# Reshaping a nanobody against a J domain-containing protein

An isoleucine on a helix of the target, a J domain-containing protein, is the most distinctive residue of this site, with side chains from all three CDRs of a 121-residue nanobody gathered around it. Every structure and outcome here is a computed prediction, untested by experiment.

Target sequence: MNDYFKDEISKYIFYLVELKGKLQLDFLGVNITHYSNKKVAERWYKEIVKLIHPDKCNHPKATEAMQALEKLYSGMK

Starting nanobody: QVQLVESGGGSVQAGGSLRLSCAASGYTHSIFSMAWFRQAPGKGDERVAVIISSTNETNYADSVKGRFTISQDNAKNTVYLQMNSLKPEDTALYYCASQGEGPRPPGTMNWGQGTQVTVSS

In silico complex, binder last:
Amino acid sequence: MNDYFKDEISKYIFYLVELKGKLQLDFLGVNITHYSNKKVAERWYKEIVKLIHPDKCNHPKATEAMQALEKLYSGMK
Amino acid sequence: QVQLVESGGGSVQAGGSLRLSCAASGYTHSIFSMAWFRQAPGKGDERVAVIISSTNETNYADSVKGRFTISQDNAKNTVYLQMNSLKPEDTALYYCASQGEGPRPPGTMNWGQGTQVTVSS
């Protein structure tokens, strides 16, 4: 059974919208390298954007998830 | 199991200094990097400082540059955060994180419980 694409979008939106703090960072796969290597941070950011950007998916919380992602990414620059 | 224990928090008036410690234990291999984060009430977590163990390379949040210094004692698997010229906006729960050597699957950072820093005006 391989429906990761659908589950993946909802999963990341849940992590970004419903989780906070350490748990959110852990589930999003954030580690210390994201704060010391701009290329690692940018790649991580772009891979998530591909899944959840409102132009790419119809999830009702996609915009809220993008706002949370932007806030996290701003701390990595 | 890996454990991180923070210490050195407390209350201080604005302009004062504190030194935080984060002692790591239970590692089966060398620590690759360590970082300090802080969480203020009503705000998200902020990365404060990072140190890469092998190179001593450091990185700081803009809000603390010039005031805070991260350093390490590799023999003790301990990192420190010297916090000078403290401001009320530095009030937060400060906690450390560590990352060992080698490839890491998502969600593999080790987190401390935190130490409270309160800066009164």

Numbering runs sequentially along each chain and follows no antibody scheme. The isoleucine is target Ile32, which meets binder Ser33, Ala35, Val50, Gln99 and Met109. The binder's framework also takes part: Phe37 and Arg47 lie against target Tyr35, while Asp45, Tyr95, Trp111 and Gly112 engage the target between Gly21 and Asp26. All substitutions are in the binder, each trial starting from the best design so far.

## Trial 1: V50L/A97V/M109I

Binder Val50 rests on target Ile32, Ala97 grazes it, and Met109 touches both Asn31 and Ile32. Predicted binding is much weaker with these substitutions, and no reliable pose emerges. Added bulk and branching may crowd the isoleucine, though the substitutions cannot be judged separately.

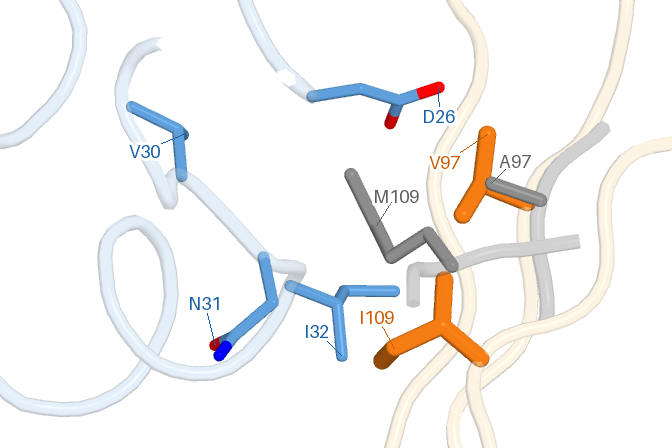
M109I and A97V near target Asp26, Val30, Asn31 and Ile32, with old side chains gray, new ones orange and target residues blue. The close-ups each come from a single predicted structure, whose polar contacts are dashed; only those that persist from model to model count as bonds in the text.

## Trial 2: S33M

Ser33, in the binder's CDR1, sits against target Ile32. Methionine here is predicted to impair binding, and the complex cannot be modelled confidently. A hydrophobic side chain is a natural partner for isoleucine, but this long one may lack room.

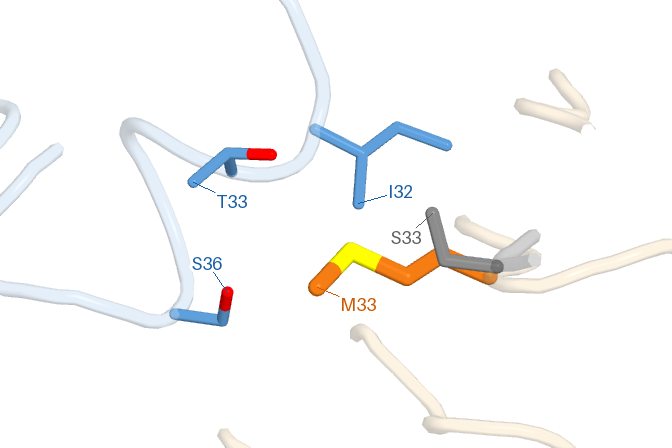
S33M beside target Ile32, Thr33 and Ser36.

## Trial 3: S33L

Branched leucine now replaces the same serine next to target Ile32. It is predicted to destabilize the complex greatly, again leaving the pose uncertain. Together with methionine, it suggests that size matters more here than hydrophobicity.

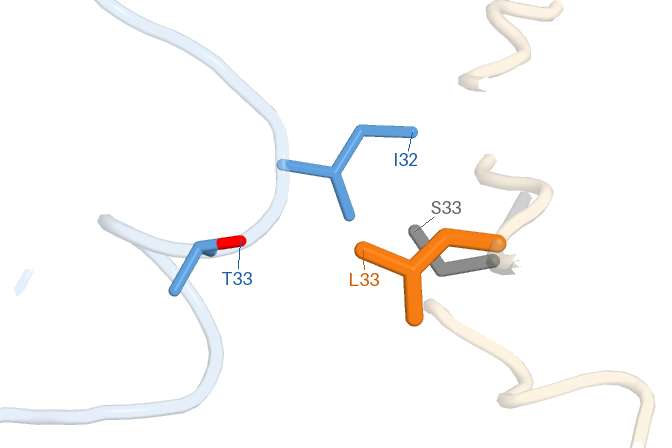
S33L beside target Ile32 and Thr33.

## Trial 4: A35V/I52V/Q99R

Binder Ala35 contacts target Ile32, and Ile52 contacts Ser36. Gln99 lies against target Asn31 and Ile32, hydrogen bonding to the Ile32 backbone and to Thr33. The combination makes predicted binding far weaker. No dependable pose is available to explain it, but crowding at position 35 and loss of the glutamine's bonds are both plausible.

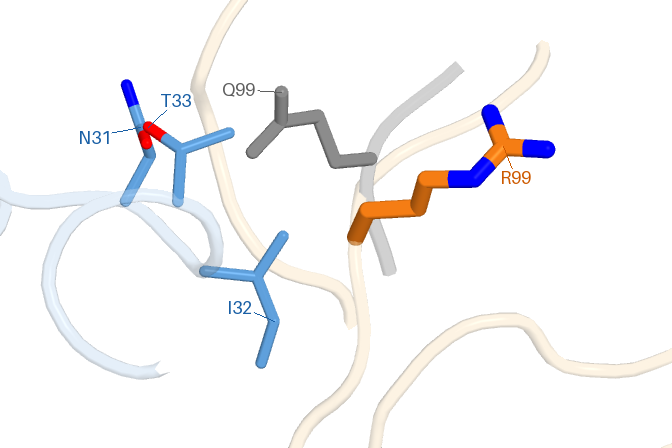
Q99R with target Asn31, Ile32 and Thr33.

## Trial 5: I52H

Ile52, in the binder's CDR2, leans on target Ser36. With histidine, predicted binding is essentially unchanged. The new ring hydrogen bonds to Ser36, apparently an even trade for the nonpolar contact, and Ile52 stays.

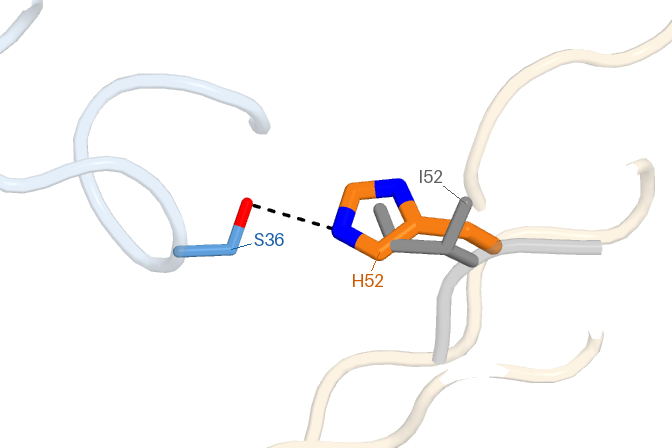
I52H beside target Ser36.

## Trial 6: G100R

Gly100, in the binder's CDR3, makes no lasting contact with the target. Arginine is predicted to improve binding greatly, and G100R is carried forward.

Arg100 has no lasting contact either, although binder Asp45 gains a hydrogen bond to the backbone of target Gly21. Replacing a flexible glycine might steady the loop next to Gln99, but the contacts do not establish a cause.

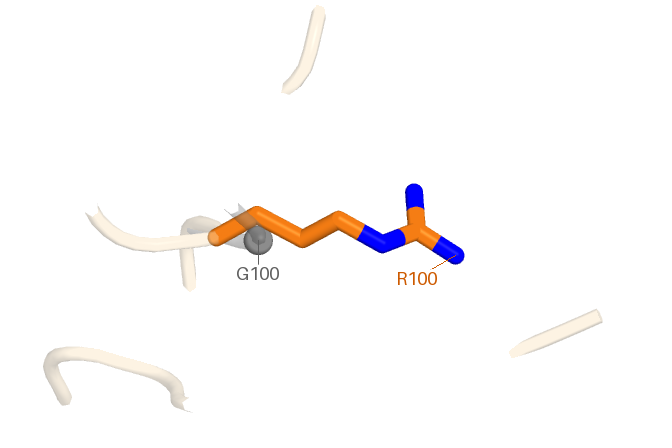
G100R, with no target residue close enough to draw.

## Trial 7: F32Y/P105I/G107V

In the best design so far, binder Phe32, Pro105 and Gly107 all lack steady target contacts, the glycine's initial backbone bond to target Asp26 having lapsed. Predicted binding is stronger with these substitutions, and all three are kept.

Val107 now rests against target Asn31, while Tyr32 and Ile105 make no steady contact. The added packing may help, but the gain belongs to the group.

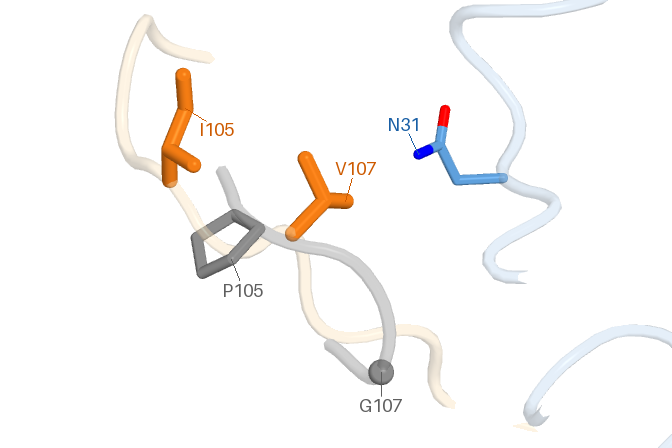
G107V and P105I with target Asn31, the old binder laid onto the new pose.

## Trial 8: V50A

By now, binder Val50 only brushes target Ile32 and Tyr35. Trimming it to alanine is predicted to stabilize the complex, so V50A joins the design.

Ala50 still grazes Ile32, and binder Asn59 comes to lie against target Tyr35. The smaller side chain may let CDR2 settle closer to the helix.

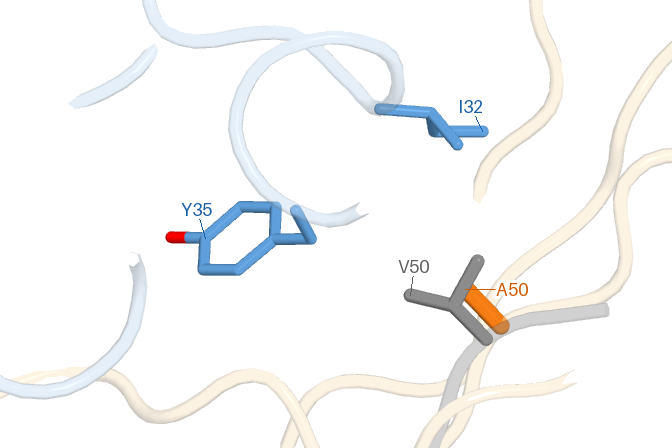
V50A near target Ile32 and Tyr35.

## Trial 9: M34I

Binder Met34 makes only glancing contact with target Ile32. The substitution leaves predicted binding about the same and is not adopted. Isoleucine's contact is just as light, consistent with a side chain that contributes little to the interface.

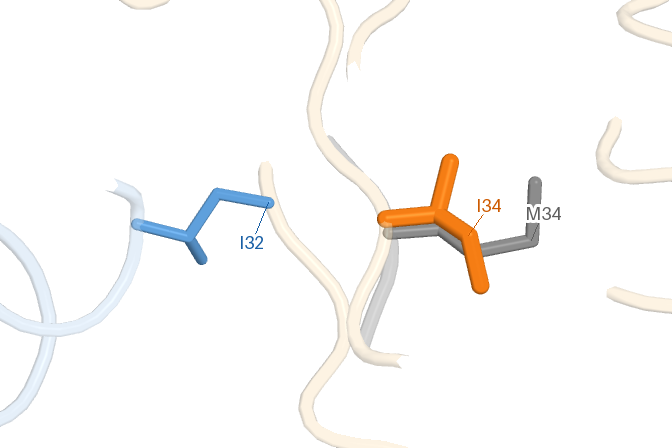
M34I near target Ile32.

## Trial 10: N59S

Binder Asn59 lies against target Tyr35 and hydrogen bonds to its backbone. Serine is predicted to impair binding severely.

Ser59 keeps the bond but loses the packing. Elsewhere, binder Met109 gains contact with target Val30, but Gln99 loses its bond to target Thr33 and Val107 leaves target Asn31. The shorter side chain may shift the binder enough to disturb CDR3.

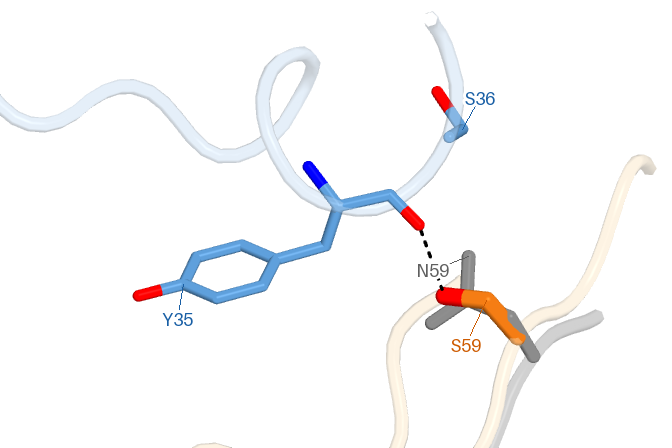
N59S beside target Tyr35 and Ser36.

## Trial 11: N59D

Aspartate keeps the shape of binder Asn59, which bonds to the backbone of target Tyr35, but adds a negative charge. Predicted binding is much weaker. Asp59 loses the bond and scarcely reaches Tyr35. A carboxylate cannot donate a hydrogen bond as an amide can, which probably matters here.

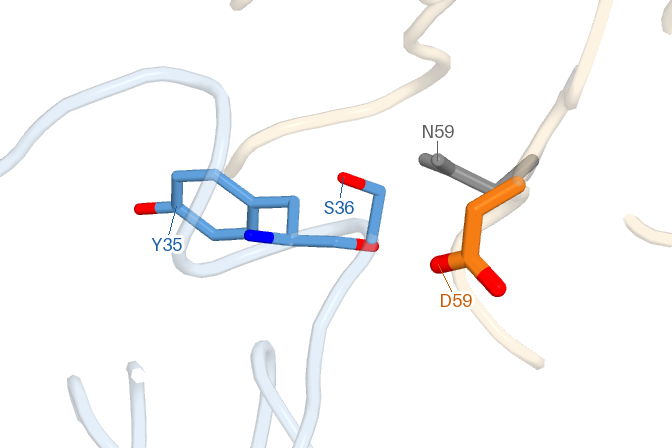
N59D beside target Tyr35 and Ser36.

## Trial 12: S33V/S98P

Binder Ser33 sits against target Ile32, which Ser98 only skims. This pair is predicted to destabilize the complex sharply, with no trustworthy pose. Valine may crowd Ile32, as suspected for the other replacements of Ser33, or proline may distort the backbone leading into Gln99.

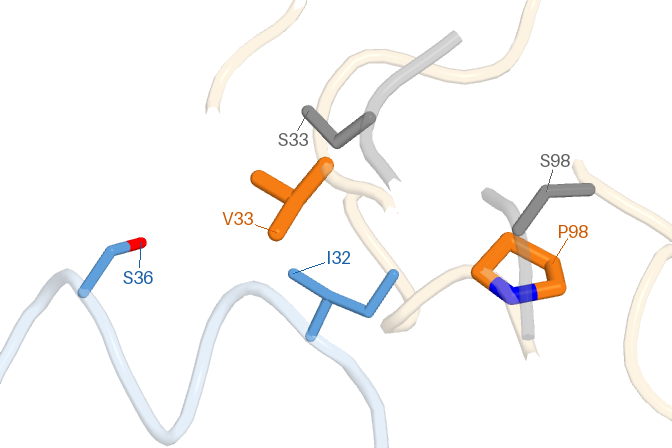
S33V and S98P with target Ile32 and Ser36, the variant laid onto the earlier design's pose.

## Trial 13: Q99R

This time binder Gln99, with its bonds to target Thr33 and the Ile32 backbone, is replaced alone. Predicted binding is far weaker, and the pose is unresolved. Longer, charged arginine probably cannot reproduce the amide's geometry. This substitution could by itself account for the outcome of trial 4.

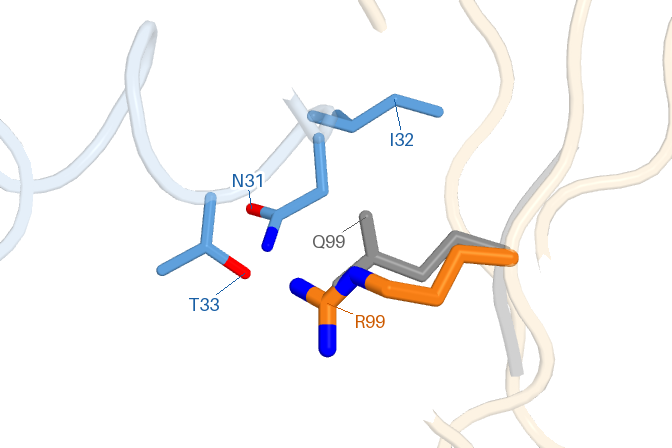
Q99R with target Asn31, Ile32 and Thr33, the variant laid onto the earlier design's pose.

## Trial 14: Q99I

Isoleucine puts a nonpolar side chain where binder Gln99 packs and bonds against target Asn31, Ile32 and Thr33. A large loss of binding is predicted, again without a credible pose. With the arginine result, this suggests that the site needs glutamine's particular reach and hydrogen bonding.

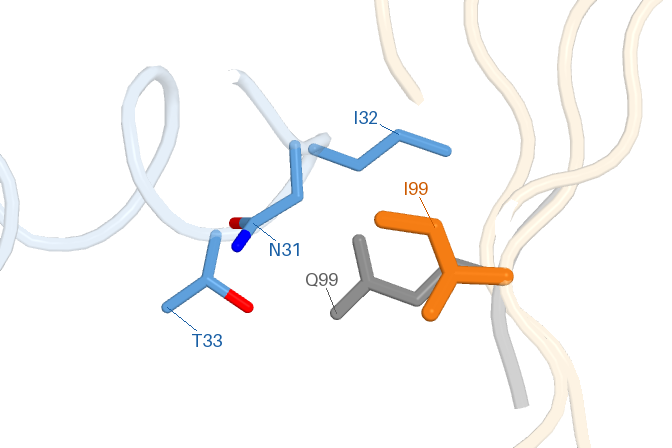
Q99I with target Asn31, Ile32 and Thr33, the variant laid onto the earlier design's pose.

## Trial 15: N59I/S98A/V107N

Binder Asn59 holds target Tyr35, Ser98 grazes Ile32, and Val107 rests on Asn31. Changing all three is predicted to impair binding heavily.

Ile59 meets target Ser36 instead, Ala98 still grazes Ile32, and Asn107 merely brushes Gly29. Binder Arg47 loses its bond to the backbone of target Gly75, and Ile52 leaves Ser36. Losing the asparagine's backbone bond is a likely contributor, though it is not isolated here.

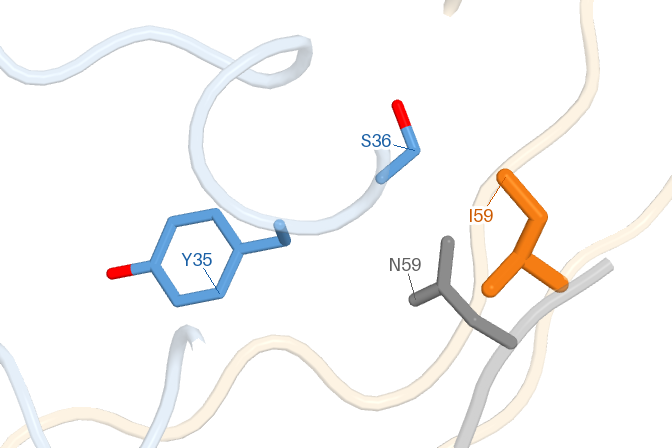
N59I beside target Tyr35 and Ser36.

## Trial 16: T58I/R104D

Neither Thr58 in the binder's CDR2 nor Arg104 in its CDR3 touches the target steadily. The pair is predicted to improve binding, and both substitutions are retained.

The new residues make no steady contact either. However, binder Gln39 and Tyr95 now pack against target Gly21, and Tyr95 bonds to the backbone of target Lys22. Binder Asn59 keeps its bond to target Tyr35 but no longer packs there. The framework seems to sit more snugly, though the contacts do not reveal why.

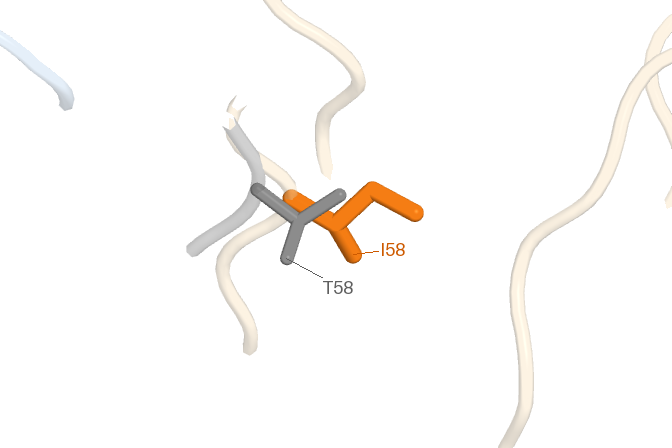
T58I, with no target residue close enough to draw.

## Trial 17: N59H/S98Y

Binder Asn59 bonds to the backbone of target Tyr35, and Ser98 lightly touches Ile32. With rings at both positions, predicted binding is much weaker.

His59 lies against target Ser36, and Tyr98 finds no steady partner. As in trial 15, binder Arg47 loses its bond to target Gly75 and Ile52 leaves Ser36. A bulkier residue at 59 may displace Ile52, but both trials also change Ser98.

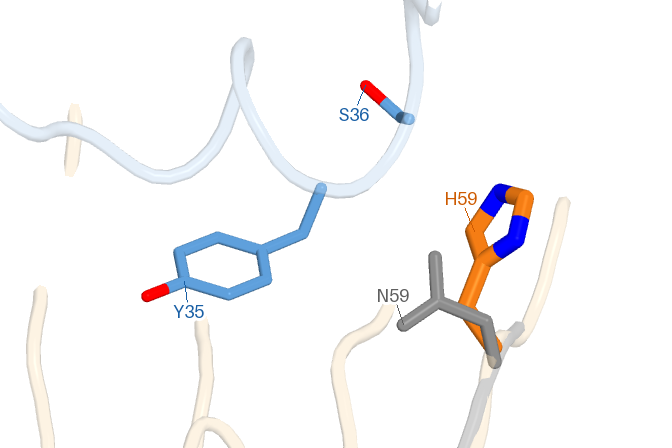
N59H beside target Tyr35 and Ser36.

## Trial 18: A50Q/I52L/M109Y

Binder Ala50 grazes target Ile32, Ile52 contacts Ser36, and Met109 covers Asn31 and Ile32. These substitutions are predicted to destabilize the complex greatly, and no confident placement is found. As in trial 1, positions 50 and 109 change together, so crowding around Ile32 is plausible but cannot be assigned to either.

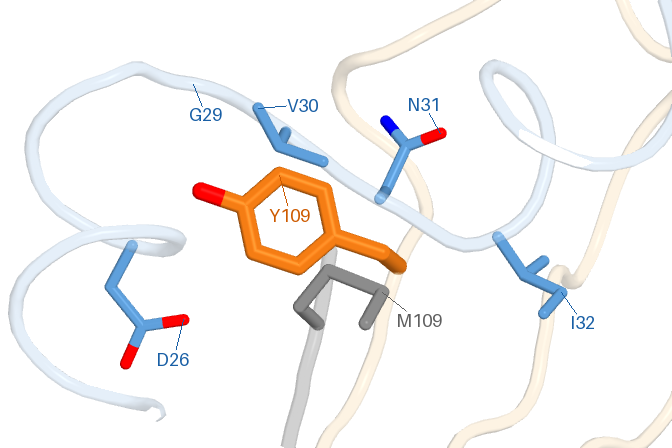
M109Y near target Asp26, Gly29, Val30, Asn31 and Ile32.

## The resulting design

The best design overall comes from trial 16 and carries F32Y/V50A/T58I/G100R/R104D/P105I/G107V. Its predicted binding is far stronger than that of the starting nanobody, and its interface is modelled with confidence.

Final sequence: QVQLVESGGGSVQAGGSLRLSCAASGYTHSIYSMAWFRQAPGKGDERVAAIISSTNEINYADSVKGRFTISQDNAKNTVYLQMNSLKPEDTALYYCASQREGPDIPVTMNWGQGTQVTVSS

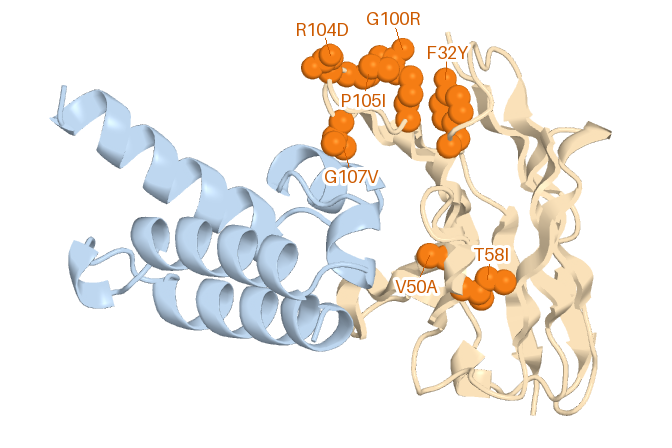
The whole final complex, with the target pale blue, the binder pale orange and side chains that differ from the start as orange spheres.

## What this target wants from a binder

Around target Ile32, the predictions favor small binder side chains, namely Ser33, Ala35 and Ala50, alongside flexible Met109. The evidence is direct for positions 33 and 50, whereas 35 and 109 changed only in combinations. Val107 adds packing against target Asn31.

The predictions also favor neutral amides at the polar anchors: binder Gln99 for target Thr33 and the Ile32 backbone, and Asn59 for the Tyr35 backbone. Opposite target Ser36, isoleucine and histidine at position 52 fare similarly.

The framework supplies the rest of the modelled interface. Binder Phe37 and Arg47 meet target Tyr35, with Arg47 also bonding to the Gly75 backbone, while Gln39, Asp45, Tyr95, Trp111 and Gly112 hold the target between Lys20 and Asp26. None of these binder residues was varied.

Predicted gains come largely from positions with little or no direct contact, most clearly with arginine at 100. The changes to avoid, on these predictions, are added bulk around target Ile32 and replacement of either anchoring amide, even by a close relative.